The site on the flagellar basal-body rod protein FlgC from Nitrospirota poses a problem of mixed chemistry. Its helices present leucines, alanines and a phenylalanine among polar and charged side chains, so a binder has to cover greasy surface while leaving polar groups with partners or access to water. The binder here is a helical miniprotein of 67 residues. All structures and effects on binding described below are computed predictions, with no laboratory measurement behind them.

Target sequence: MISAINSSQSGISAGLKRQEVSANNVANISTEGFKKDTIVQNEGSTGGVVVQIEKSSTPGPQFPEANGSLIEGSNVDLAEEAVNQSIAATTFGANLAALKATQQAEKSIIDLFA

Starting binder: SSARFDRLLRELTRLYAETGNISPEEIASLGRTFTAAKDRAAAAGNREALEFLKQFLRNMREAVENA

Folding the sequences together gives this model.
Amino acid sequence: MISAINSSQSGISAGLKRQEVSANNVANISTEGFKKDTIVQNEGSTGGVVVQIEKSSTPGPQFPEANGSLIEGSNVDLAEEAVNQSIAATTFGANLAALKATQQAEKSIIDLFA
Amino acid sequence: SSARFDRLLRELTRLYAETGNISPEEIASLGRTFTAAKDRAAAAGNREALEFLKQFLRNMREAVENA
């Protein structure tokens, strides 16, 4: 049942969601105790892309305060976020290009009947 | 900057008109999330986060233009 259009559409949405997650993580890189959001991407029952968002429980770095107690920094890693964003942009572009090609082929068929 | 972001949103809106498949809701969600991220990074004076968000815009615009 999955068509090339449906597969490309779910990939486009997944790519956009990855972009949003990465932007939110980076915005919180200086937020005390922030746990980054991670994407779990699965193949749906129909072959499309299904994404879920999970918080990472990985401890962030600890820093001393003036009173000797410790505070926990964010566990966001800018290098990791940059890699994730680059992959998301590439995947988004590839799926968008595939969608445009399929729609152009479909339009050409429709124009034959007009 | 705000100009770069507005250009990305215009390109995504154009793609919606061409393909029907990047919904206005998805565009609006991206816009809200990115704006909030930019404002938070700017308020914190976090130059590294701001540079990341600039690169994010460049990468997304390039992907859209090359599609």

Each candidate is made from, and compared with, the parent, meaning the best design so far. Substitutions are always in the binder, and target residues are identified as such.

## Candidate 1: E26D

Q: Should E26D go into the next round of design?

A: Yes; it is predicted to boost binding. In helix 2, both glutamate and aspartate hydrogen-bond to target S13. Elsewhere, binder T33 gains a hydrogen bond to target E20, and binder I22 loses contact with target F92. The shorter acid may hold its bond with less flexibility, though the contacts do not settle the cause. This candidate becomes the parent.

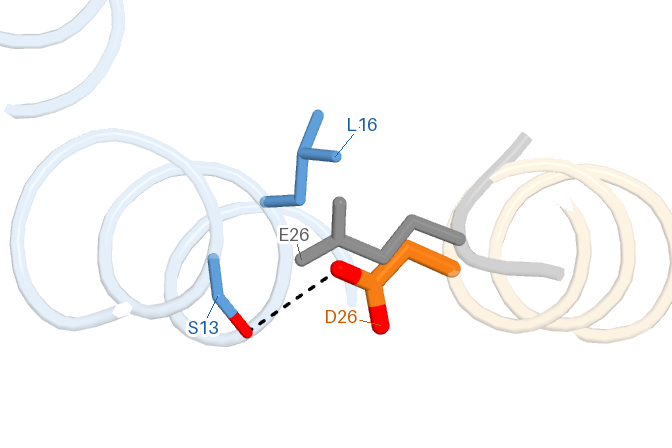
E26D near target S13 and L16, with the old side chain gray, the new one orange and target residues blue. Only one of the repeated predictions is pictured each time, with dashes for its possible hydrogen bonds; only those that persist from model to model count as bonds in the text.

## Candidate 2: S29R

Q: Does S29R make this a better binder?

A: No, a worse one in the prediction. Serine in helix 2 hydrogen-bonds to target E20. Arginine forms a salt bridge with that glutamate but brings its positive charge near target K17, and binder T33 loses its hydrogen bond. Repulsion and the lost bond may outweigh the new ion pair.

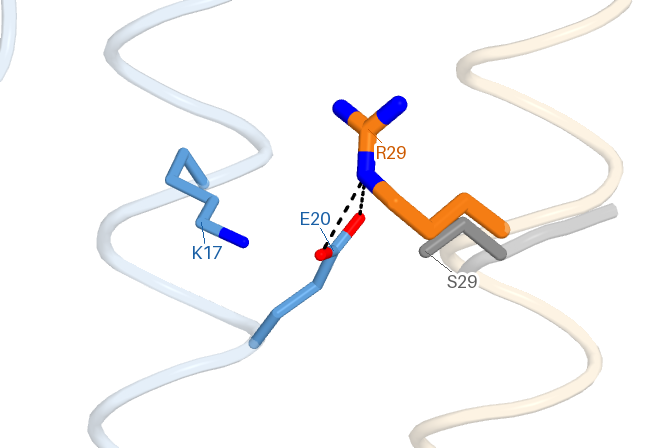
S29R beside target K17 and E20.

## Candidate 3: A37M

Q: Would the A37M variant bind the target less well than the parent?

A: Yes, it is expected to bind far less well. This helix 2 alanine rests against target A23, and with methionine the complex cannot be modelled reliably. Two facing alanines let helices approach closely, so a long side chain probably has nowhere to go.

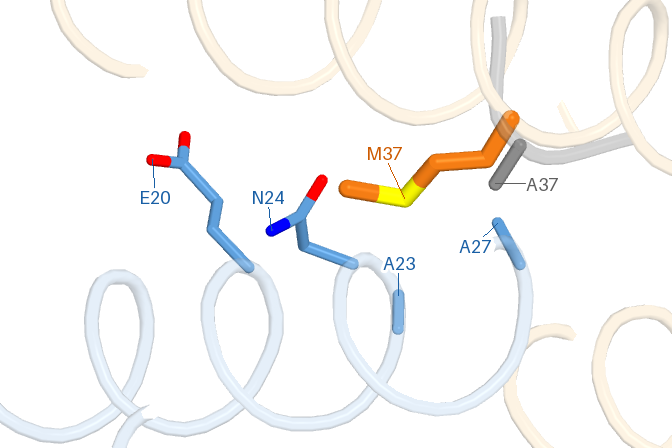
A37M with target E20, A23, N24 and A27.

## Candidate 4: A63F

Q: If the A63F variant were built, would it beat the parent at binding?

A: Probably not; it is predicted to fall far short. Alanine in helix 3 only grazes target A89 and G93. Phenylalanine packs against both and against target T90, but binder R40 loses hydrogen bonds to target N28 and T31. The ring may act as a wedge that disturbs the far end of the interface.

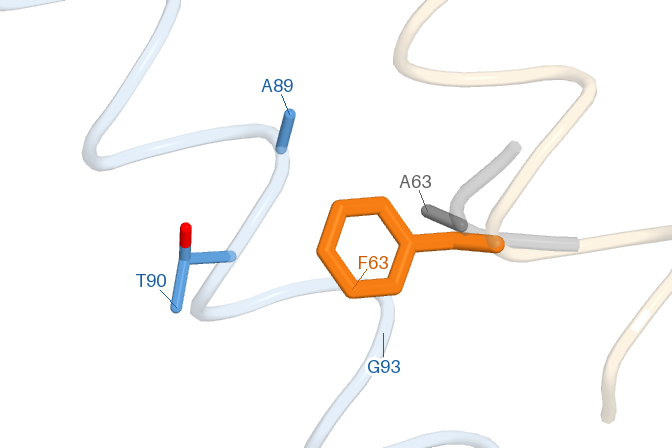
A63F facing target A89, T90 and G93.

## Candidate 5: F56M

Q: Is the F56M variant a poorer binder than the parent?

A: No, it is modelled as a far better one. Phenylalanine in helix 3 touches target Q19, A23 and Q85; methionine keeps these and adds target S22. Binder N21 also gains a hydrogen bond to target Q103, while binder I22 leaves target I12. A slimmer aliphatic chain plausibly fits between the target helices more easily than a rigid ring. F56M joins E26D in the parent.

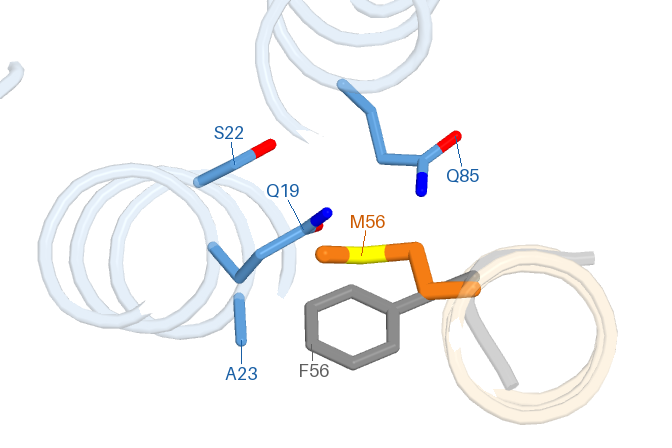
F56M among target Q19, S22, A23 and Q85.

## Candidate 6: N59S

Q: How does N59S change affinity for the target?

A: It is predicted to lower it. Asparagine in helix 3 both hydrogen-bonds to target Q85 and packs against it. Serine keeps only the bond, which suggests that the surface covered by the larger amide matters too.

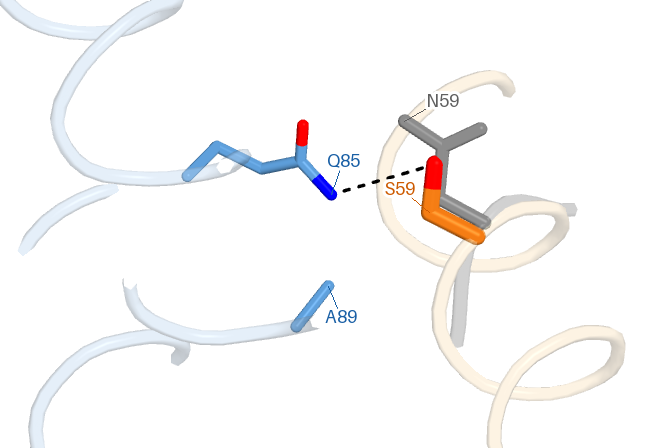
N59S near target Q85 and A89.

## Candidate 7: F34S

Q: Should F34S go into the next round?

A: No; it is expected to undermine binding severely. The helix 2 ring lies against target Q19 and A23, whereas serine scarcely reaches the alanine. Binder L30 and I22 pick up contacts, but binder M56 loses target S22 and binder N21 loses its bond to target Q103. Removing the ring probably leaves a poorly filled space.

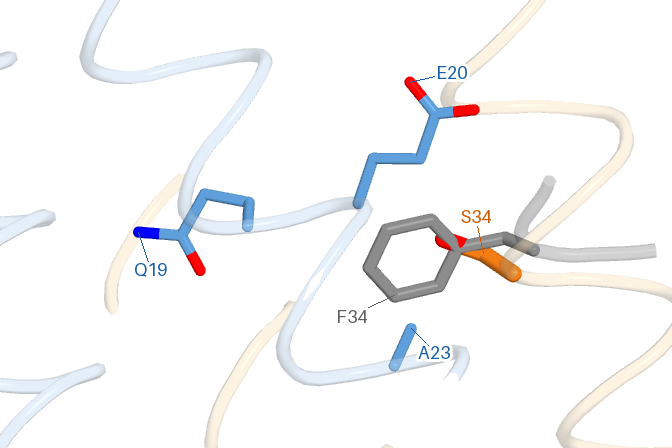
F34S with target Q19, E20 and A23.

## Candidate 8: N21L

Q: Does N21L make this a better binder?

A: No, predicted binding is about the same. This loop asparagine touches target L96 and L99 and hydrogen-bonds to target Q103. Leucine gives up the bond and packs against all of them, plus target K100. Contact with target F92 also passes from binder V64 to M60. Added nonpolar contact may simply balance the lost bond. The parent keeps N21.

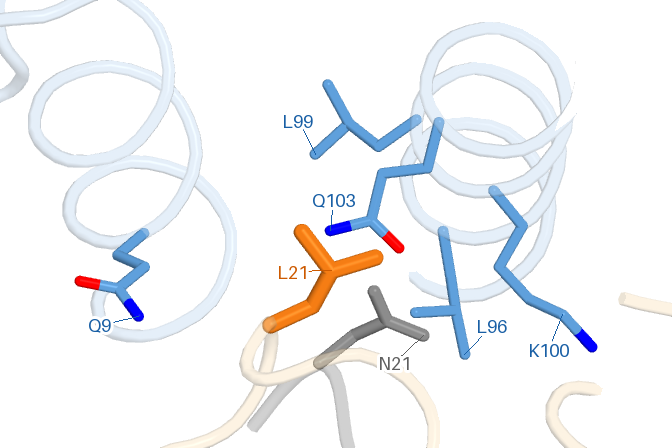
N21L with target Q9, L96, L99, K100 and Q103.

## Candidate 9: N21E

Q: Would the N21E variant bind less well than the parent?

A: Yes, less well by prediction. Glutamate keeps target L99 and makes a backbone hydrogen bond with target S10, but loses target L96 and Q103. Binder I22 regains target I12. A charge may be unwelcome beside the target's leucines, encouraging the loop to settle differently.

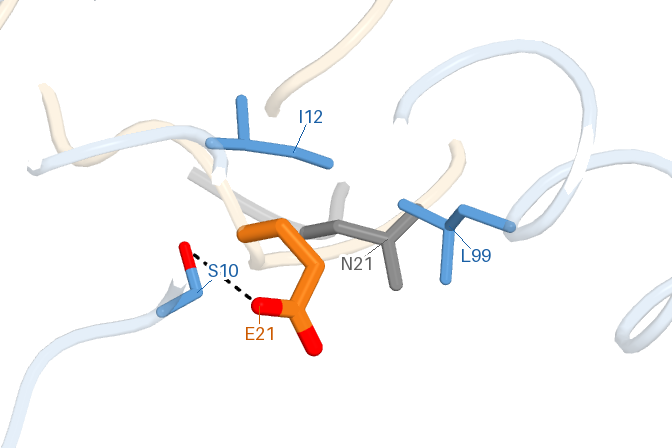
N21E with target S10, I12 and L99, the old binder laid onto the new pose.

## Candidate 10: D26N

Q: If the D26N variant were built, would it beat the parent?

A: Probably not; its computed binding falls short. Asparagine is nearly the same shape as aspartate and keeps the hydrogen bond to target S13, so the contacts do not explain the drop. One possibility is that a charged carboxylate accepts that bond more strongly than a neutral amide.

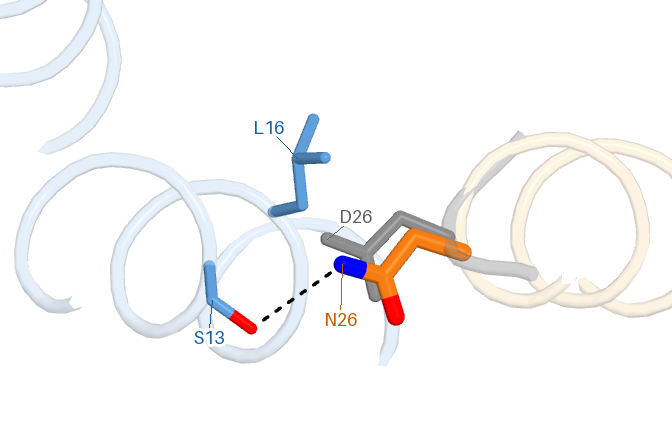
D26N beside target S13 and L16.

## Candidate 11: R40L+L53A+V64A

Q: Is the R40L+L53A+V64A variant a poorer binder than the parent?

A: Yes, it is predicted to be far poorer. In the parent, R40 in helix 2 packs against target A27 and hydrogen-bonds to target N28. In helix 3, binder L53 covers target A23 and V26, and binder V64 meets target F92 and L96. Shortening all three leaves no dependable model of the complex, and this candidate alone cannot apportion the blame.

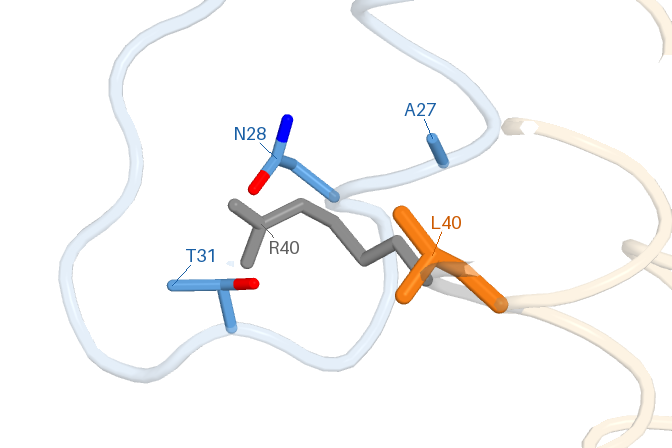
R40L near target A27, N28 and T31.

## Candidate 12: S29K+M56T+A67L

Q: How does S29K+M56T+A67L change affinity?

A: It is expected to lower it sharply. Lysine loses serine's hydrogen bond to target E20 and sits near the like charge of target K17. Threonine retains only target Q85 from methionine's contacts. The terminal leucine keeps alanine's contacts and adds packing against target K100. Binder N21, D26 and T33 all lose hydrogen bonds, and no single substitution can be held responsible.

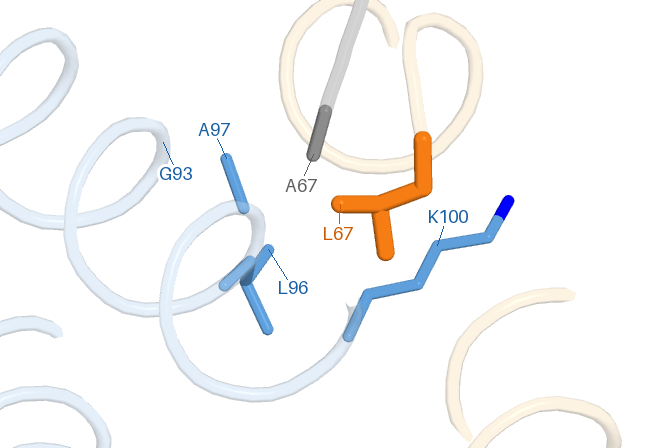
A67L with target G93, L96, A97 and K100.

## Candidate 13: N21L+D26E+N66R

Q: Should N21L+D26E+N66R go into the next round?

A: Yes; the set is predicted to strengthen binding. Leucine stays against target L96 and L99 without asparagine's bond to target Q103. Glutamate keeps the bond to target S13 and adds packing there and against target L16. Binder position 66, in helix 3, has no lasting target contact before or after.

Earlier, N21L alone is neutral and aspartate outranks glutamate, so the gain may reflect the changed surroundings or an indirect effect of arginine. All three pass into the parent, with none individually credited.

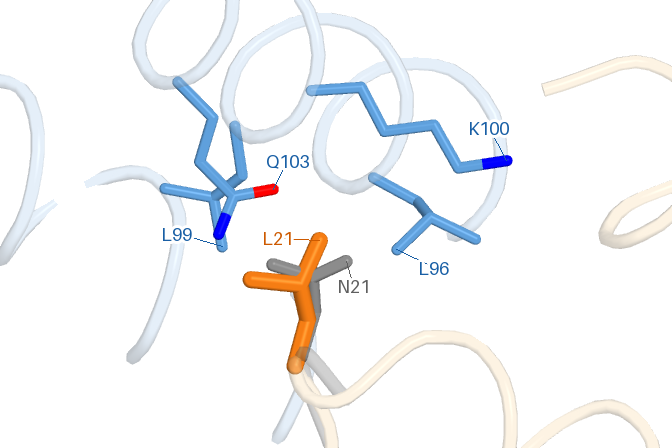
N21L beside target L96, L99, K100 and Q103.

## Candidate 14: M56I

Q: Does M56I make this a better binder?

A: No, it is modelled as much the same. Isoleucine keeps target Q85 but loses target Q19, S22 and A23, while binder L21, L30 and F34 gain contacts. Methionine's particular contacts therefore look dispensable, and its advantage over phenylalanine may lie in being hydrophobic with less bulk. The parent keeps M56.

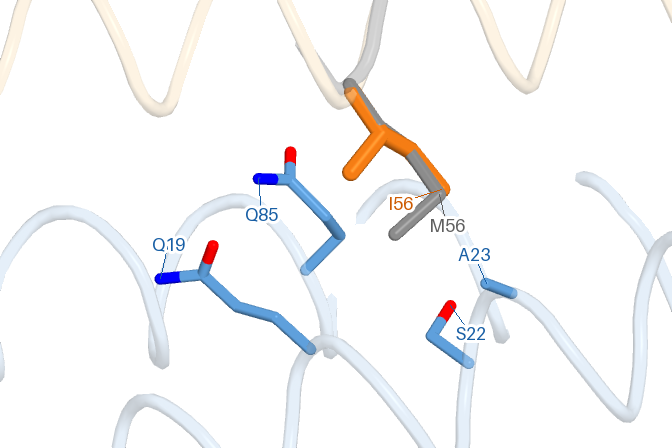
M56I among target Q19, S22, A23 and Q85.

## Candidate 15: L53A

Q: Would the L53A variant bind less well than the parent?

A: Yes, far less well according to the prediction. Without leucine against target A23 and V26, no trustworthy bound arrangement emerges. This helix 3 side chain appears to be a hydrophobic anchor. Its loss could be enough to explain candidate 11, although that does not clear the other substitutions there.

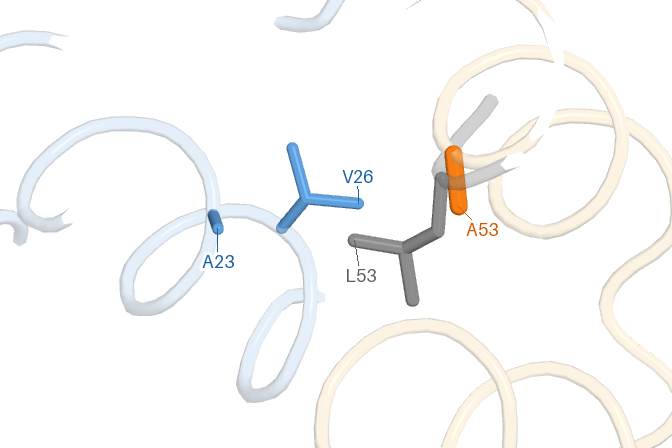
L53A facing target A23 and V26.

## Candidate 16: T33I

Q: If the T33I variant were built, would it beat the parent?

A: Probably not; the two are predicted to be even. Threonine in helix 2 packs against target E20 and hydrogen-bonds to it, while isoleucine only packs. Binder L30 gains a backbone hydrogen bond with that glutamate, and binder F34 regains target Q19, which may compensate. The parent keeps T33.

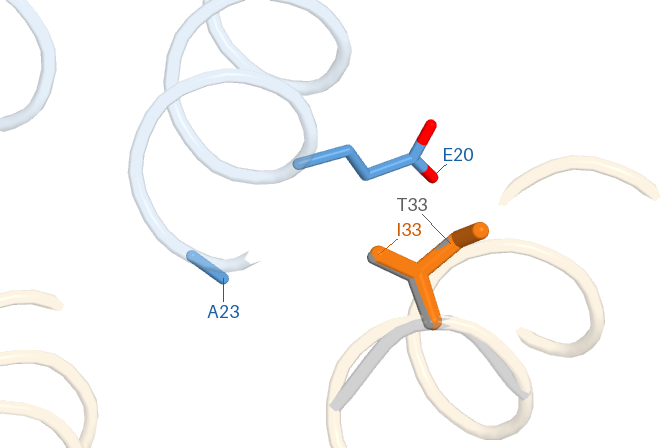
T33I near target E20 and A23.

## Candidate 17: Y16I

Q: Is the Y16I variant a poorer binder than the parent?

A: No, it is computed to be equivalent. Tyrosine in helix 1 touches target L16 and F92, and isoleucine reaches only the latter. New packing by binder I22, F52 and V64 may make up the difference, so a ring seems optional here. The parent keeps Y16.

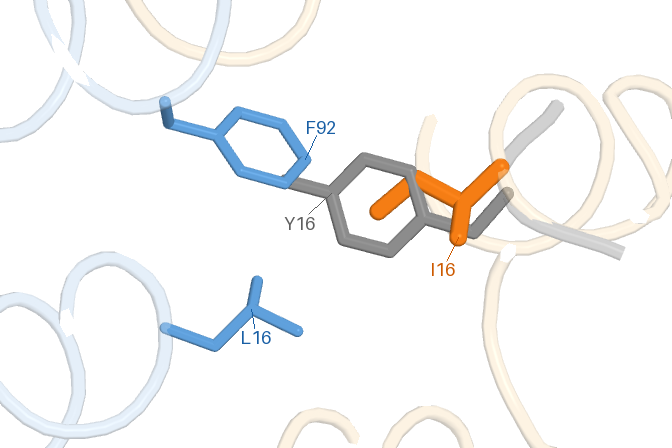
Y16I beside target L16 and F92.

## Candidate 18: A42E

Q: How does A42E change affinity?

A: It is expected to leave it about unchanged. Neither side chain makes a persistent target contact from this helix 2 position, so the added charge presumably stays in water. The parent keeps A42.

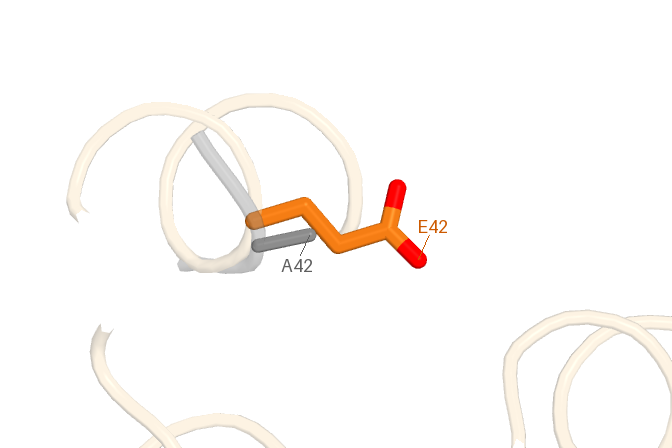
A42E, with no target residue close enough to be drawn.

## Candidate 19: V64L

Q: Should V64L go into the next round?

A: No; it is predicted to weaken binding. Valine near the end of helix 3 touches target L96, whereas leucine meets target F92. Binder Y16 loses target L16 and F92, and binder L21 loses target L96, although binder L15 and I22 gain contacts. The longer side chain seems to displace its neighbours from a shared patch.

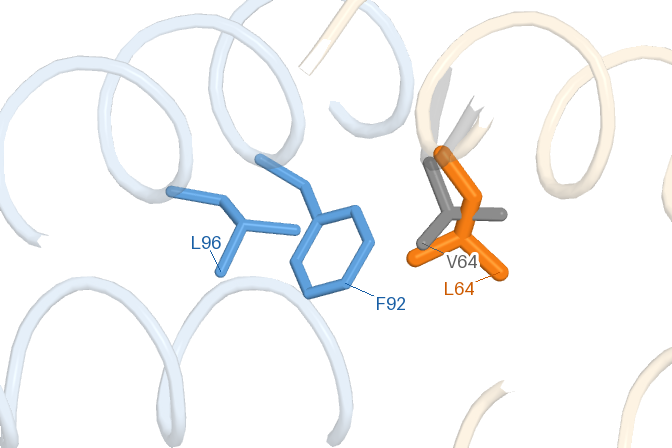
V64L with target F92 and L96.

## What this target wants

The best design overall is candidate 13, which has a confidently modelled interface and is predicted to bind far better than the start. It differs from the start by N21L+F56M+N66R, position 26 having returned to glutamate.

Final binder: SSARFDRLLRELTRLYAETGLISPEEIASLGRTFTAAKDRAAAAGNREALEFLKQMLRNMREAVERA

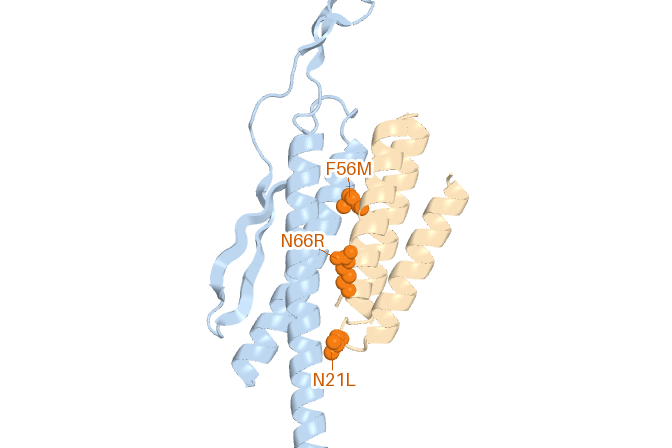
The whole final complex, with the target pale blue, the binder pale orange and side chains that differ from the start as orange spheres.

The predictions favor a closely fitted hydrophobic core around target A23 and V26, with bulk at binder F34 and L53 and a small side chain at binder A37. At binder position 56, methionine does far better than phenylalanine, and isoleucine serves about as well as methionine. Toward target A89, F92, L96 and L99, they favor nonpolar coverage without crowding: on the binder, alanine at 63, valine at 64, tyrosine or isoleucine at 16, and uncharged leucine or asparagine at 21.

Among the binder's polar positions, they favor an acid at 26 for target S13, serine at 29 for target E20, and asparagine at 59 for target Q85. Binder positions 33 and 42 tolerate the substitutions tried, while the separate contributions of binder R40 and R66 remain untested.

The predictions argue against shrinking binder F34 or L53, enlarging binder A37, A63 or V64, putting an acid at binder position 21, and bringing a positive charge near target K17, even when it offers a salt bridge.